Student: The target is an Rpn family recombination-promoting nuclease/putative transposase from Limosilactobacillus.

Target sequence: MNREQELTRLAQQWEELTIANDRMFSMVMENNAICRELLRRIFPELAIDRVQRVTVQKQVNTPLDARTVRFDVYIRDDQQRTYIVEMQVANRQNLPYRLRYYLEQVDHSILGPGDNYEKLAGYPTYVIFFCDFDYYGQDRPEYRFEWRNTDQPDLTAGTGQQLVVFNVQASTFHDKIGGSKFPQTNA

Starting minibinder: DDDDDDDEEKEYEFLIGMMFQMMKLYRLFRLIMSGDDFSREEIRREVDEAKEFLEENEEFVDSEENEDYIEPYKRFLEAVEEFLDS

Predicted complex (target, then binder):
């Protein structure tokens, strides 16, 4: 089989794999117990007890991008913390703007006409991206951001918002999030 | 061992790990389709790591419950190996 025929076969196998990948992502992220386990590994300090998928009103704006996995899941725990989980398989140079967009979407889903702004105090918000690339380029497995005073970084603005960006390609990514590492004996 | 609790936790860990292993193949596919001959060693390393994940999780990989994800994954890895060997 020549190289052109092999690339064609690869592309065919790839298309079958993307269908399986979509099913895998849905199965994992639509299961409350698995999502809880994932979130507890991201935020062990929160002692997350129960979670459930929630529906928030949003716009899906990429119908022509069928070959790129895009999936965002909205999850809420028993203390009203809201988690948005999204996977990014390609760097489109727009990550900070997507992070900003999701924070806005959550606030919009909480505040209705006539609500006071302090209602947001009951809904801490975490936007989590898993990226198959290192957007910030510092070779870290994860980057965490929150609103802090620029002169006094230990002084938070108190908005209750946190952004978490994972570099799935980092060698230590699996140490934190789970899944068997290749050299491990698993017990 | 028995161990319904242990089995559930191991299963969740496997499914989370498998999800991210499948996610990583998007970059691998882009490297292959780029046509850059200098990437062949990186591609082979990624395939070897993917196969090691399957070997370390054989109890879940051999399960009929997971066949719908595992078989396309294995077939893709085999196709990449054939491409590398050509």
């Amino acid at each position: 089989m020549n190289r052109e025929q092999e690339l064609t076969r690869l592309a065919q196998q790839w298309e079958e794999l993307t269908i399986a990948n979509d099913r895998m992502f849905s199965m994992v992220m639509e299961n409350n117990a698995i999502c809880r386990e994932l979130l507890r590994r991201i935020f062990p300090e929160l002692a997350i007890d129960r979670v459930q998928r929630v529906t928030v009103q949003k716009q899906v704006n990429t119908p022509l991008d069928a070959r790129t996995v895009r999936f965002d899941v909205y999850i809420r725990d028993d203390q009203q913390r809201t988690y948005i989980v999204e996977m990014q398989v390609a760097n489109r140079q727009n990550l900070p703007y997507r992070l900003r967009y999701y924070l806005e979407q959550v606030d919009h889903s909480i505040l209705g006409p006539g609500d006071n702004y302090e209602k947001l105090a009951g809904y801490p918000t975490y936007v989590i991206f898993f990226c198959d690339f290192d957007y910030y380029g510092q070779d870290r497995p994860e980057y965490r951001f929150e609103w802090r005073n620029t002169d006094q970084p230990d002084l938070t603005a108190g908005t209750g918002q946190q952004l978490v960006v994972f570099n799935v390609q980092a060698s230590t990514f699996h140490d934190k999030i789970g899944g068997s590492k290749f050299p491990q004996t698993n017990a | 061992d028995d161990d319904d609790d242990d089995d559930e936790e191991k299963e969740y860990e496997f499914l989370i790990g498998m999800m991210f292993q499948m996610m990583k193949l998007y970059r691998l596919f882009r490297l292959i389709m780029s046509g850059d001959d200098f990437s062949r060693e990186e591609i082979r390393r990624e395939v070897d790591e993917a196969k090691e994940f399957l070997e370390e999780n054989e109890e879940f990989v051999d399960s009929e419950e997971n066949e719908d994800y595992i078989e396309p994954y294995k077939r893709f890895l085999e196709a990449v190996e054939e491409f590398l060997d050509s």

Tutor: Every structure and outcome here is predicted, with no measurements involved.

Student: Does E9R+Y26H weaken binding to the target?

Tutor: No, predicted binding is stronger, and this becomes the running best. In binder helix 1, R9 replaces a like-charge pairing with target E37 by a salt bridge, though it sits near target R41. The smaller H26 keeps target W14 and V89 but loses other contacts, including a hydrogen bond to N21. The charge reversal plausibly helps, but neither swap is tested alone.

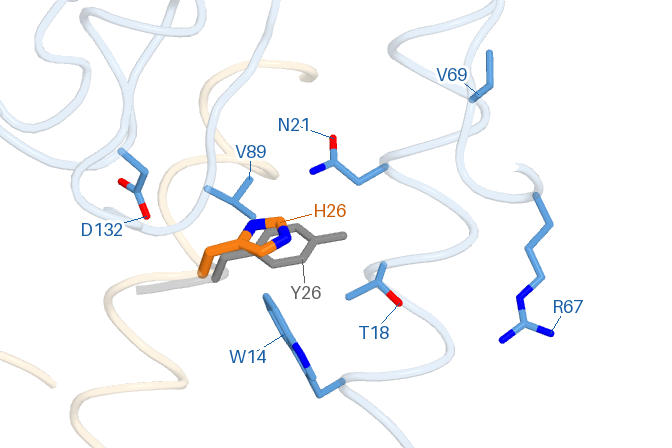
Y26H is shown with the old side chain gray, the new one orange, and target residues, including W14, N21 and V89, blue. Dashes in these pictures mark polar contacts in a single prediction; the description keeps to bonds found in a majority of the models.

Student: Is D6P+K10R better, worse or the same as the running best?

Tutor: About the same in the predictions, so it is set aside. Both positions lie early in binder helix 1, and neither holds a steady target contact before or after.

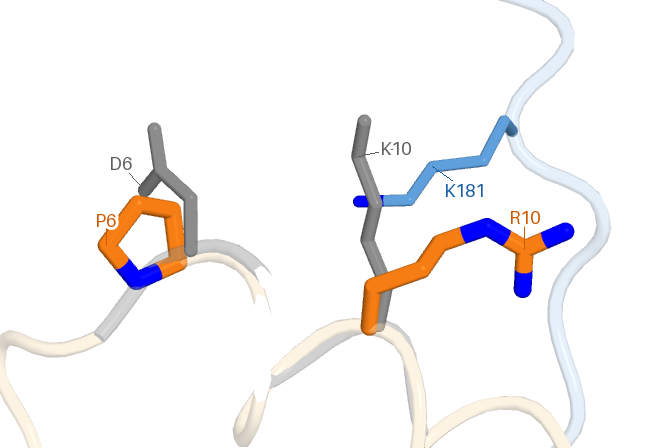
D6P+K10R is shown with target K181.

Student: Claim: L25A+R27F+F76M and the running best bind about equally. True or false?

Tutor: True, as modelled, so nothing is kept. Binder A25 loses target W14 and only grazes L17, while F27 preserves the contacts with target D132 and Q169. In binder helix 3, F76 lay against target L10, Q13, W14 and L17; M76 retains only L17. Binder H26 gains contacts, which might compensate.

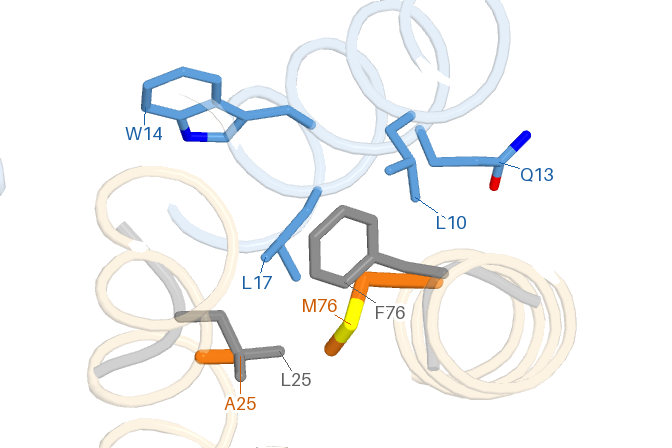
L25A+F76M is shown with target L10, Q13, W14 and L17.

Student: Rank R27H+F83Y against the running best.

Tutor: They look equivalent in the model, so the running best stays. Binder H27 keeps the backbone hydrogen bond to target D132, which needs no particular side chain. Near the end of helix 3, Y83 keeps target L7 and trades L10 for packing and a hydrogen bond with R3.

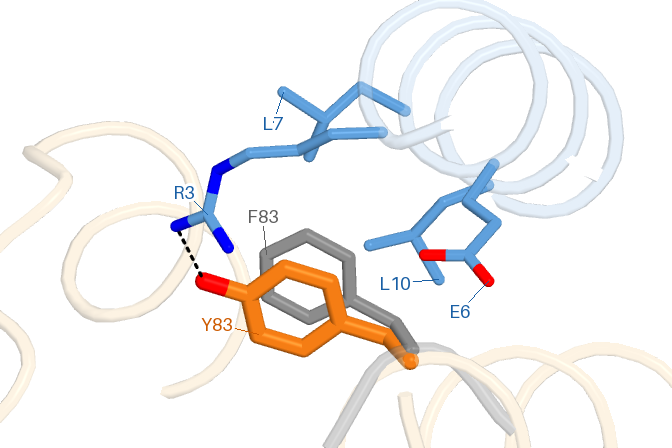
F83Y is shown with target R3, E6, L7 and L10.

Student: Does R9E+K24F+R30K make a weaker binder?

Tutor: Yes, it is predicted weaker and is dropped. Binder E9 gives up the salt bridge to target E37. F24 loses the lysine's contacts with target V168 and Q169, and in this design K30 holds neither target V89 nor D132. Any of these polar losses could contribute.

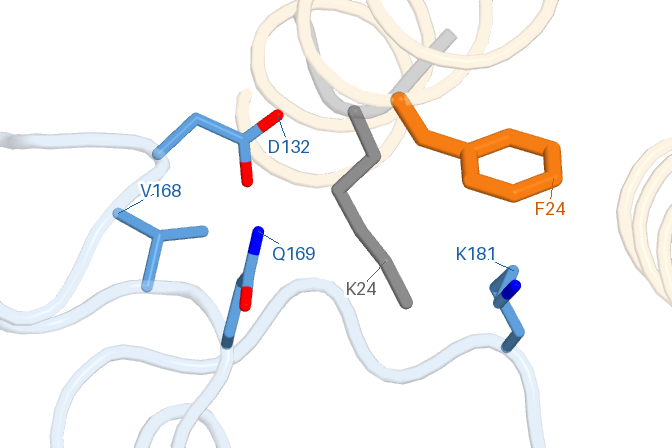
K24F is shown with target D132, V168, Q169 and K181.

Student: Is R75F+A79V better, worse or the same?

Tutor: Worse, by prediction, so it is not kept. In binder helix 3, F75 rests on target Q13 but cannot make the arginine's salt bridge to E16. V79 adds packing against target R9 and L10, which apparently does not make up the difference.

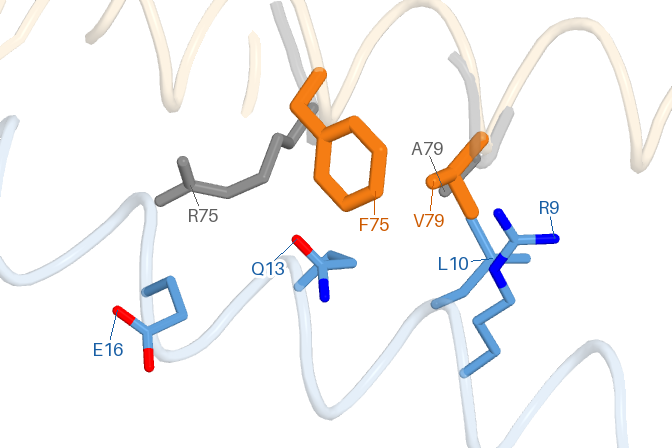
R75F+A79V is shown with target R9, L10, Q13 and E16.

Student: Claim: Y73W+R75K binds about as well as the running best. True or false?

Tutor: False; computed binding is worse, and the running best stands. Binder W73 touches target L17 just as the tyrosine did. K75 stays positive, yet loses target E16 and only brushes Q13. Arginine's reach may matter, though the bulkier tryptophan could share the blame.

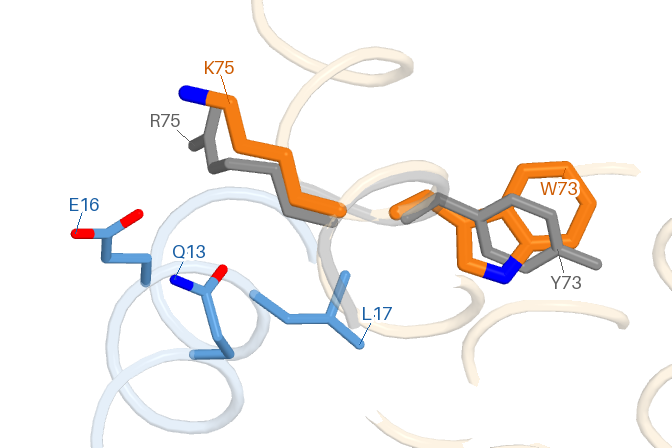
Y73W+R75K is shown with target Q13, E16 and L17.

Student: Which binds more strongly, E46P+P72V or the running best?

Tutor: Neither, in the predictions, so both swaps are left behind. Binder position 46, in helix 2, stays clear of the target. In helix 3, V72 exchanges the proline's contact with target A20 for E16 and L17, seemingly an even trade.

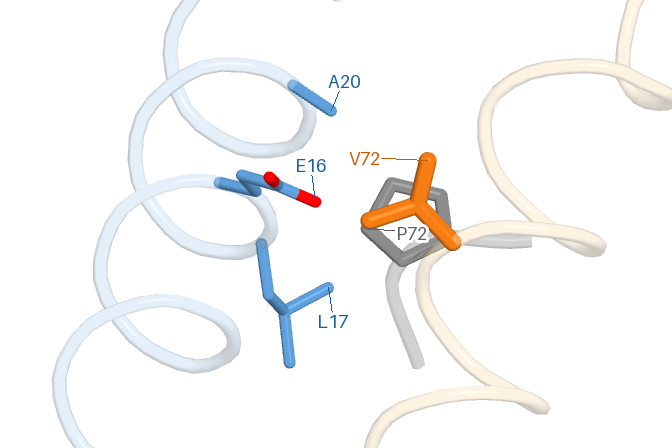
P72V is shown with target E16, L17 and A20.

Student: Does K10R+R30K+I70V weaken binding?

Tutor: No, it is modelled as stronger and becomes the running best. Binder positions 10 and 70 make no steady target contact either way. This time K30 keeps the arginine's hydrogen bond to the target V89 backbone and its salt bridge to D132. Binder S86 gains a hydrogen bond to target E6 while R27 loses one to D132, so the contacts don't really explain the gain.

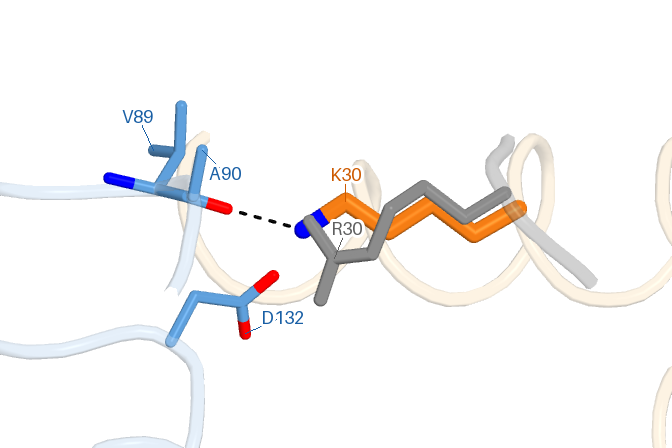
R30K is shown with target V89, A90 and D132.

Student: Is M19E+F20Q+E56P better, worse or the same as that design?

Tutor: Far worse in the model, and it is discarded. Midway along binder helix 1, E19 keeps target N21 and F25 but loses M24 and V28. F20 nestled among target L38, F130, F173 and I177, whereas Q20 only skims F173 and H174. P56 loses a faint touch on target K181, and the binder shifts position. Polar side chains probably suit this greasy patch poorly.

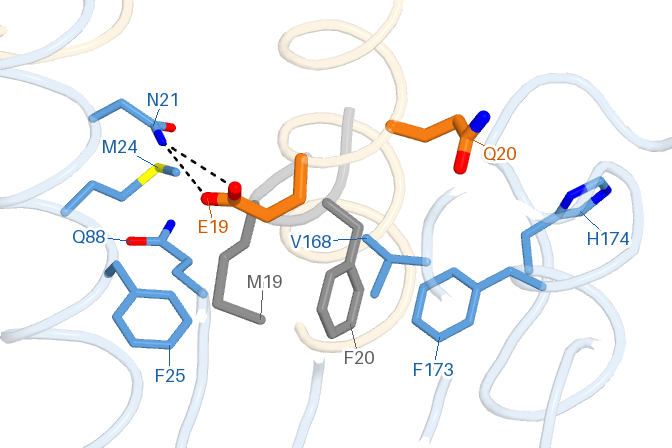
M19E+F20Q is shown with target N21, M24, F25, F173 and H174.

Student: Claim: E13N+M33F+A79Q and the running best bind about equally. True or false?

Tutor: False; predicted binding is far worse, so nothing carries forward. Binder N13 reduces a salt bridge with target R41 to a hydrogen bond. F33 spreads over target L7, L10 and A11, while binder F29 loses the latter two. Q79 trades target Q13 for R9. The lost charge pair and crowding of F29 are both plausible causes.

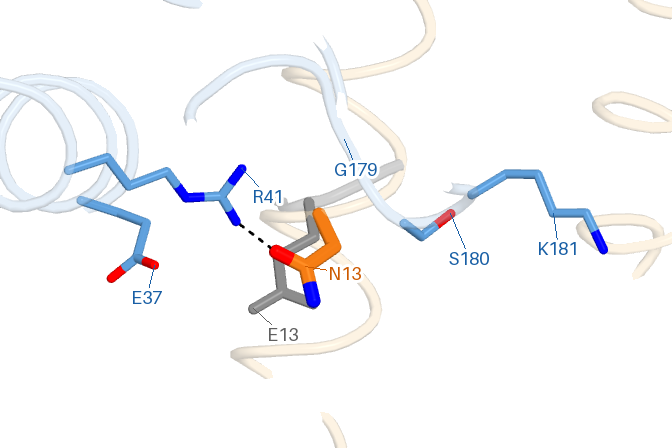
E13N is shown with target E37, R41 and S180.

Student: Rank I32N+F60M+F76N against the running best.

Tutor: The running best is predicted to bind far more strongly and stays. Binder N32 lets go of target L10, N76 keeps only L17, and the binder shifts. Position 60 remains out of contact. M76 lost the same contacts without an overall cost, so the trouble may be polarity, the extra loss at 32, or altered packing within the binder.

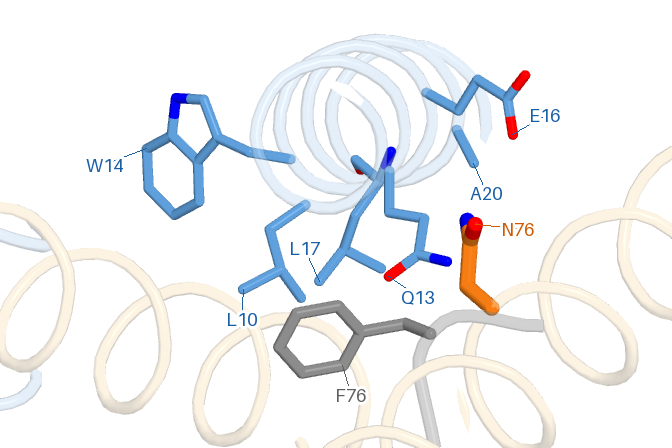
F76N is shown with target L10, Q13, W14 and L17.

Student: Does R9L+M23I+Y69G make a weaker binder?

Tutor: Yes, much weaker as computed, so it is dropped. Binder L9 packs against target E37, which R9 only grazes in the running best. M23 reached target M87, V89, F130 and C131; branched I23 loses these, keeping D132 and V168 and adding Q88. G69 gives up the tyrosine's cover of target R23, M24 and M27. Lost packing at 23 and 69 seems likeliest to matter.

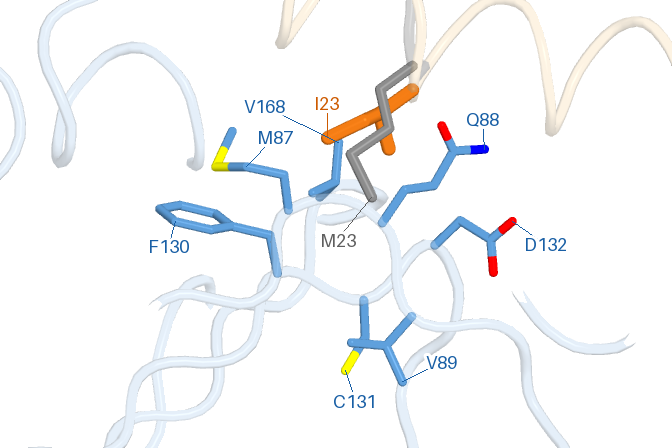
M23I is shown with target M87, V89, F130, C131 and V168.

Student: Is F14L+F29V+F76Y better, worse or the same?

Tutor: Worse, by prediction, and it is not kept. Binder position 14 has no steady target contact either way. The smaller V29 loses target A11, and Y76 loses L10. Both may loosen the fit against the target helix carrying W14.

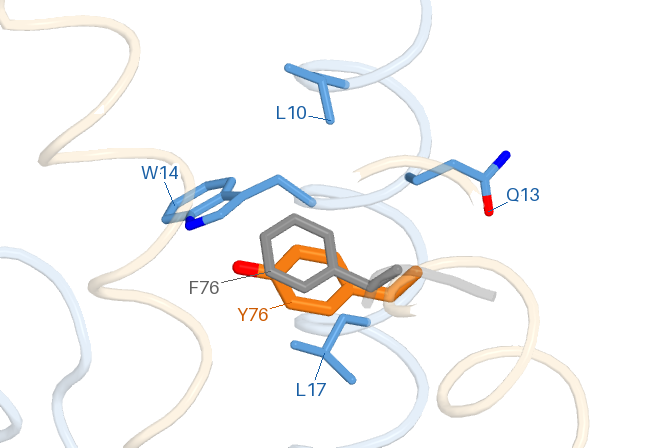
F76Y is shown with target L10, Q13, W14 and L17.

Student: Claim: M19V+F20H binds about as well as the running best. True or false?

Tutor: False; modelled binding is far worse, so the running best holds. Binder V19 is hydrophobic but short, and only grazes target M24 and F25. H20 touches target F173 and H174 but loses L38, F130 and I177. This patch seems to need reach as well as nonpolar character.

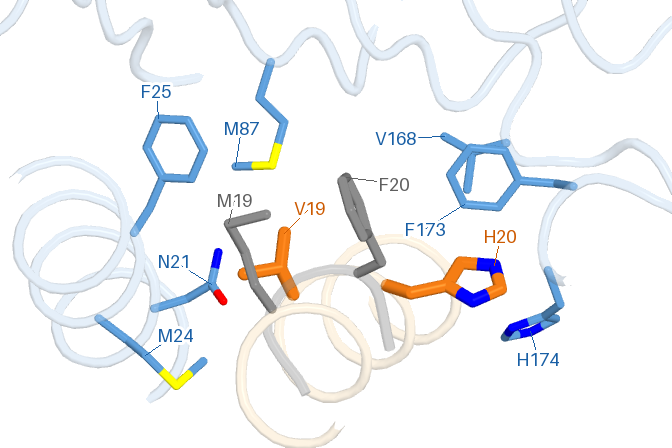
M19V+F20H is shown with target M24, F25, F173 and H174.

Student: Which design is best overall?

Tutor: The one carrying E9R+K10R+Y26H+R30K+I70V, predicted to bind better than the start, with a confidently modelled interface.

Final sequence: DDDDDDDERREYEFLIGMMFQMMKLHRLFKLIMSGDDFSREEIRREVDEAKEFLEENEEFVDSEENEDYVEPYKRFLEAVEEFLDS

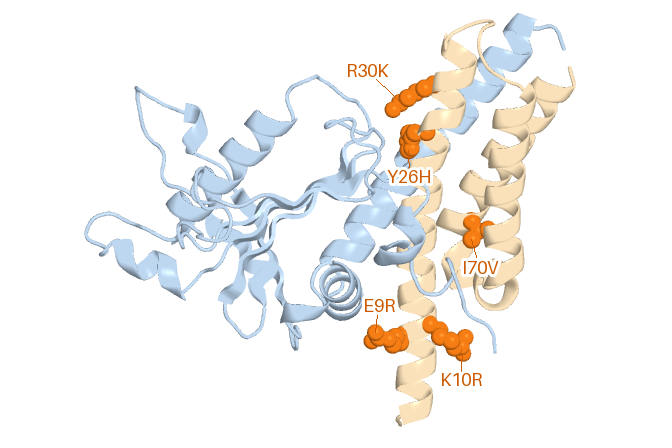
The final complex shows the target pale blue, the binder pale orange, and side chains that differ from the start as orange spheres.

Student: What does this target want from a binder?

Tutor: The predictions favor long or aromatic nonpolar side chains on binder helix 1: M19 against target M24, F25 and V28, F20 against L38, F130, F173 and I177, and M23 against M87 and V89. Binder F29, I32 and F76 cover the target's L10 and W14 face, with methionine tolerated at 76 in one design, and Y69 covers target M24 and M27.

Around these, they favor complementary charges: binder E13 with target R41, K30 with D132, R75 with E16, and perhaps arginine at 9 near E37. Binder position 27 accepts varied side chains.

Since the swaps come in groups, these roles are inferences. The predictions argue against shortening the central nonpolar side chains, making them polar, or giving up salt bridges for extra packing.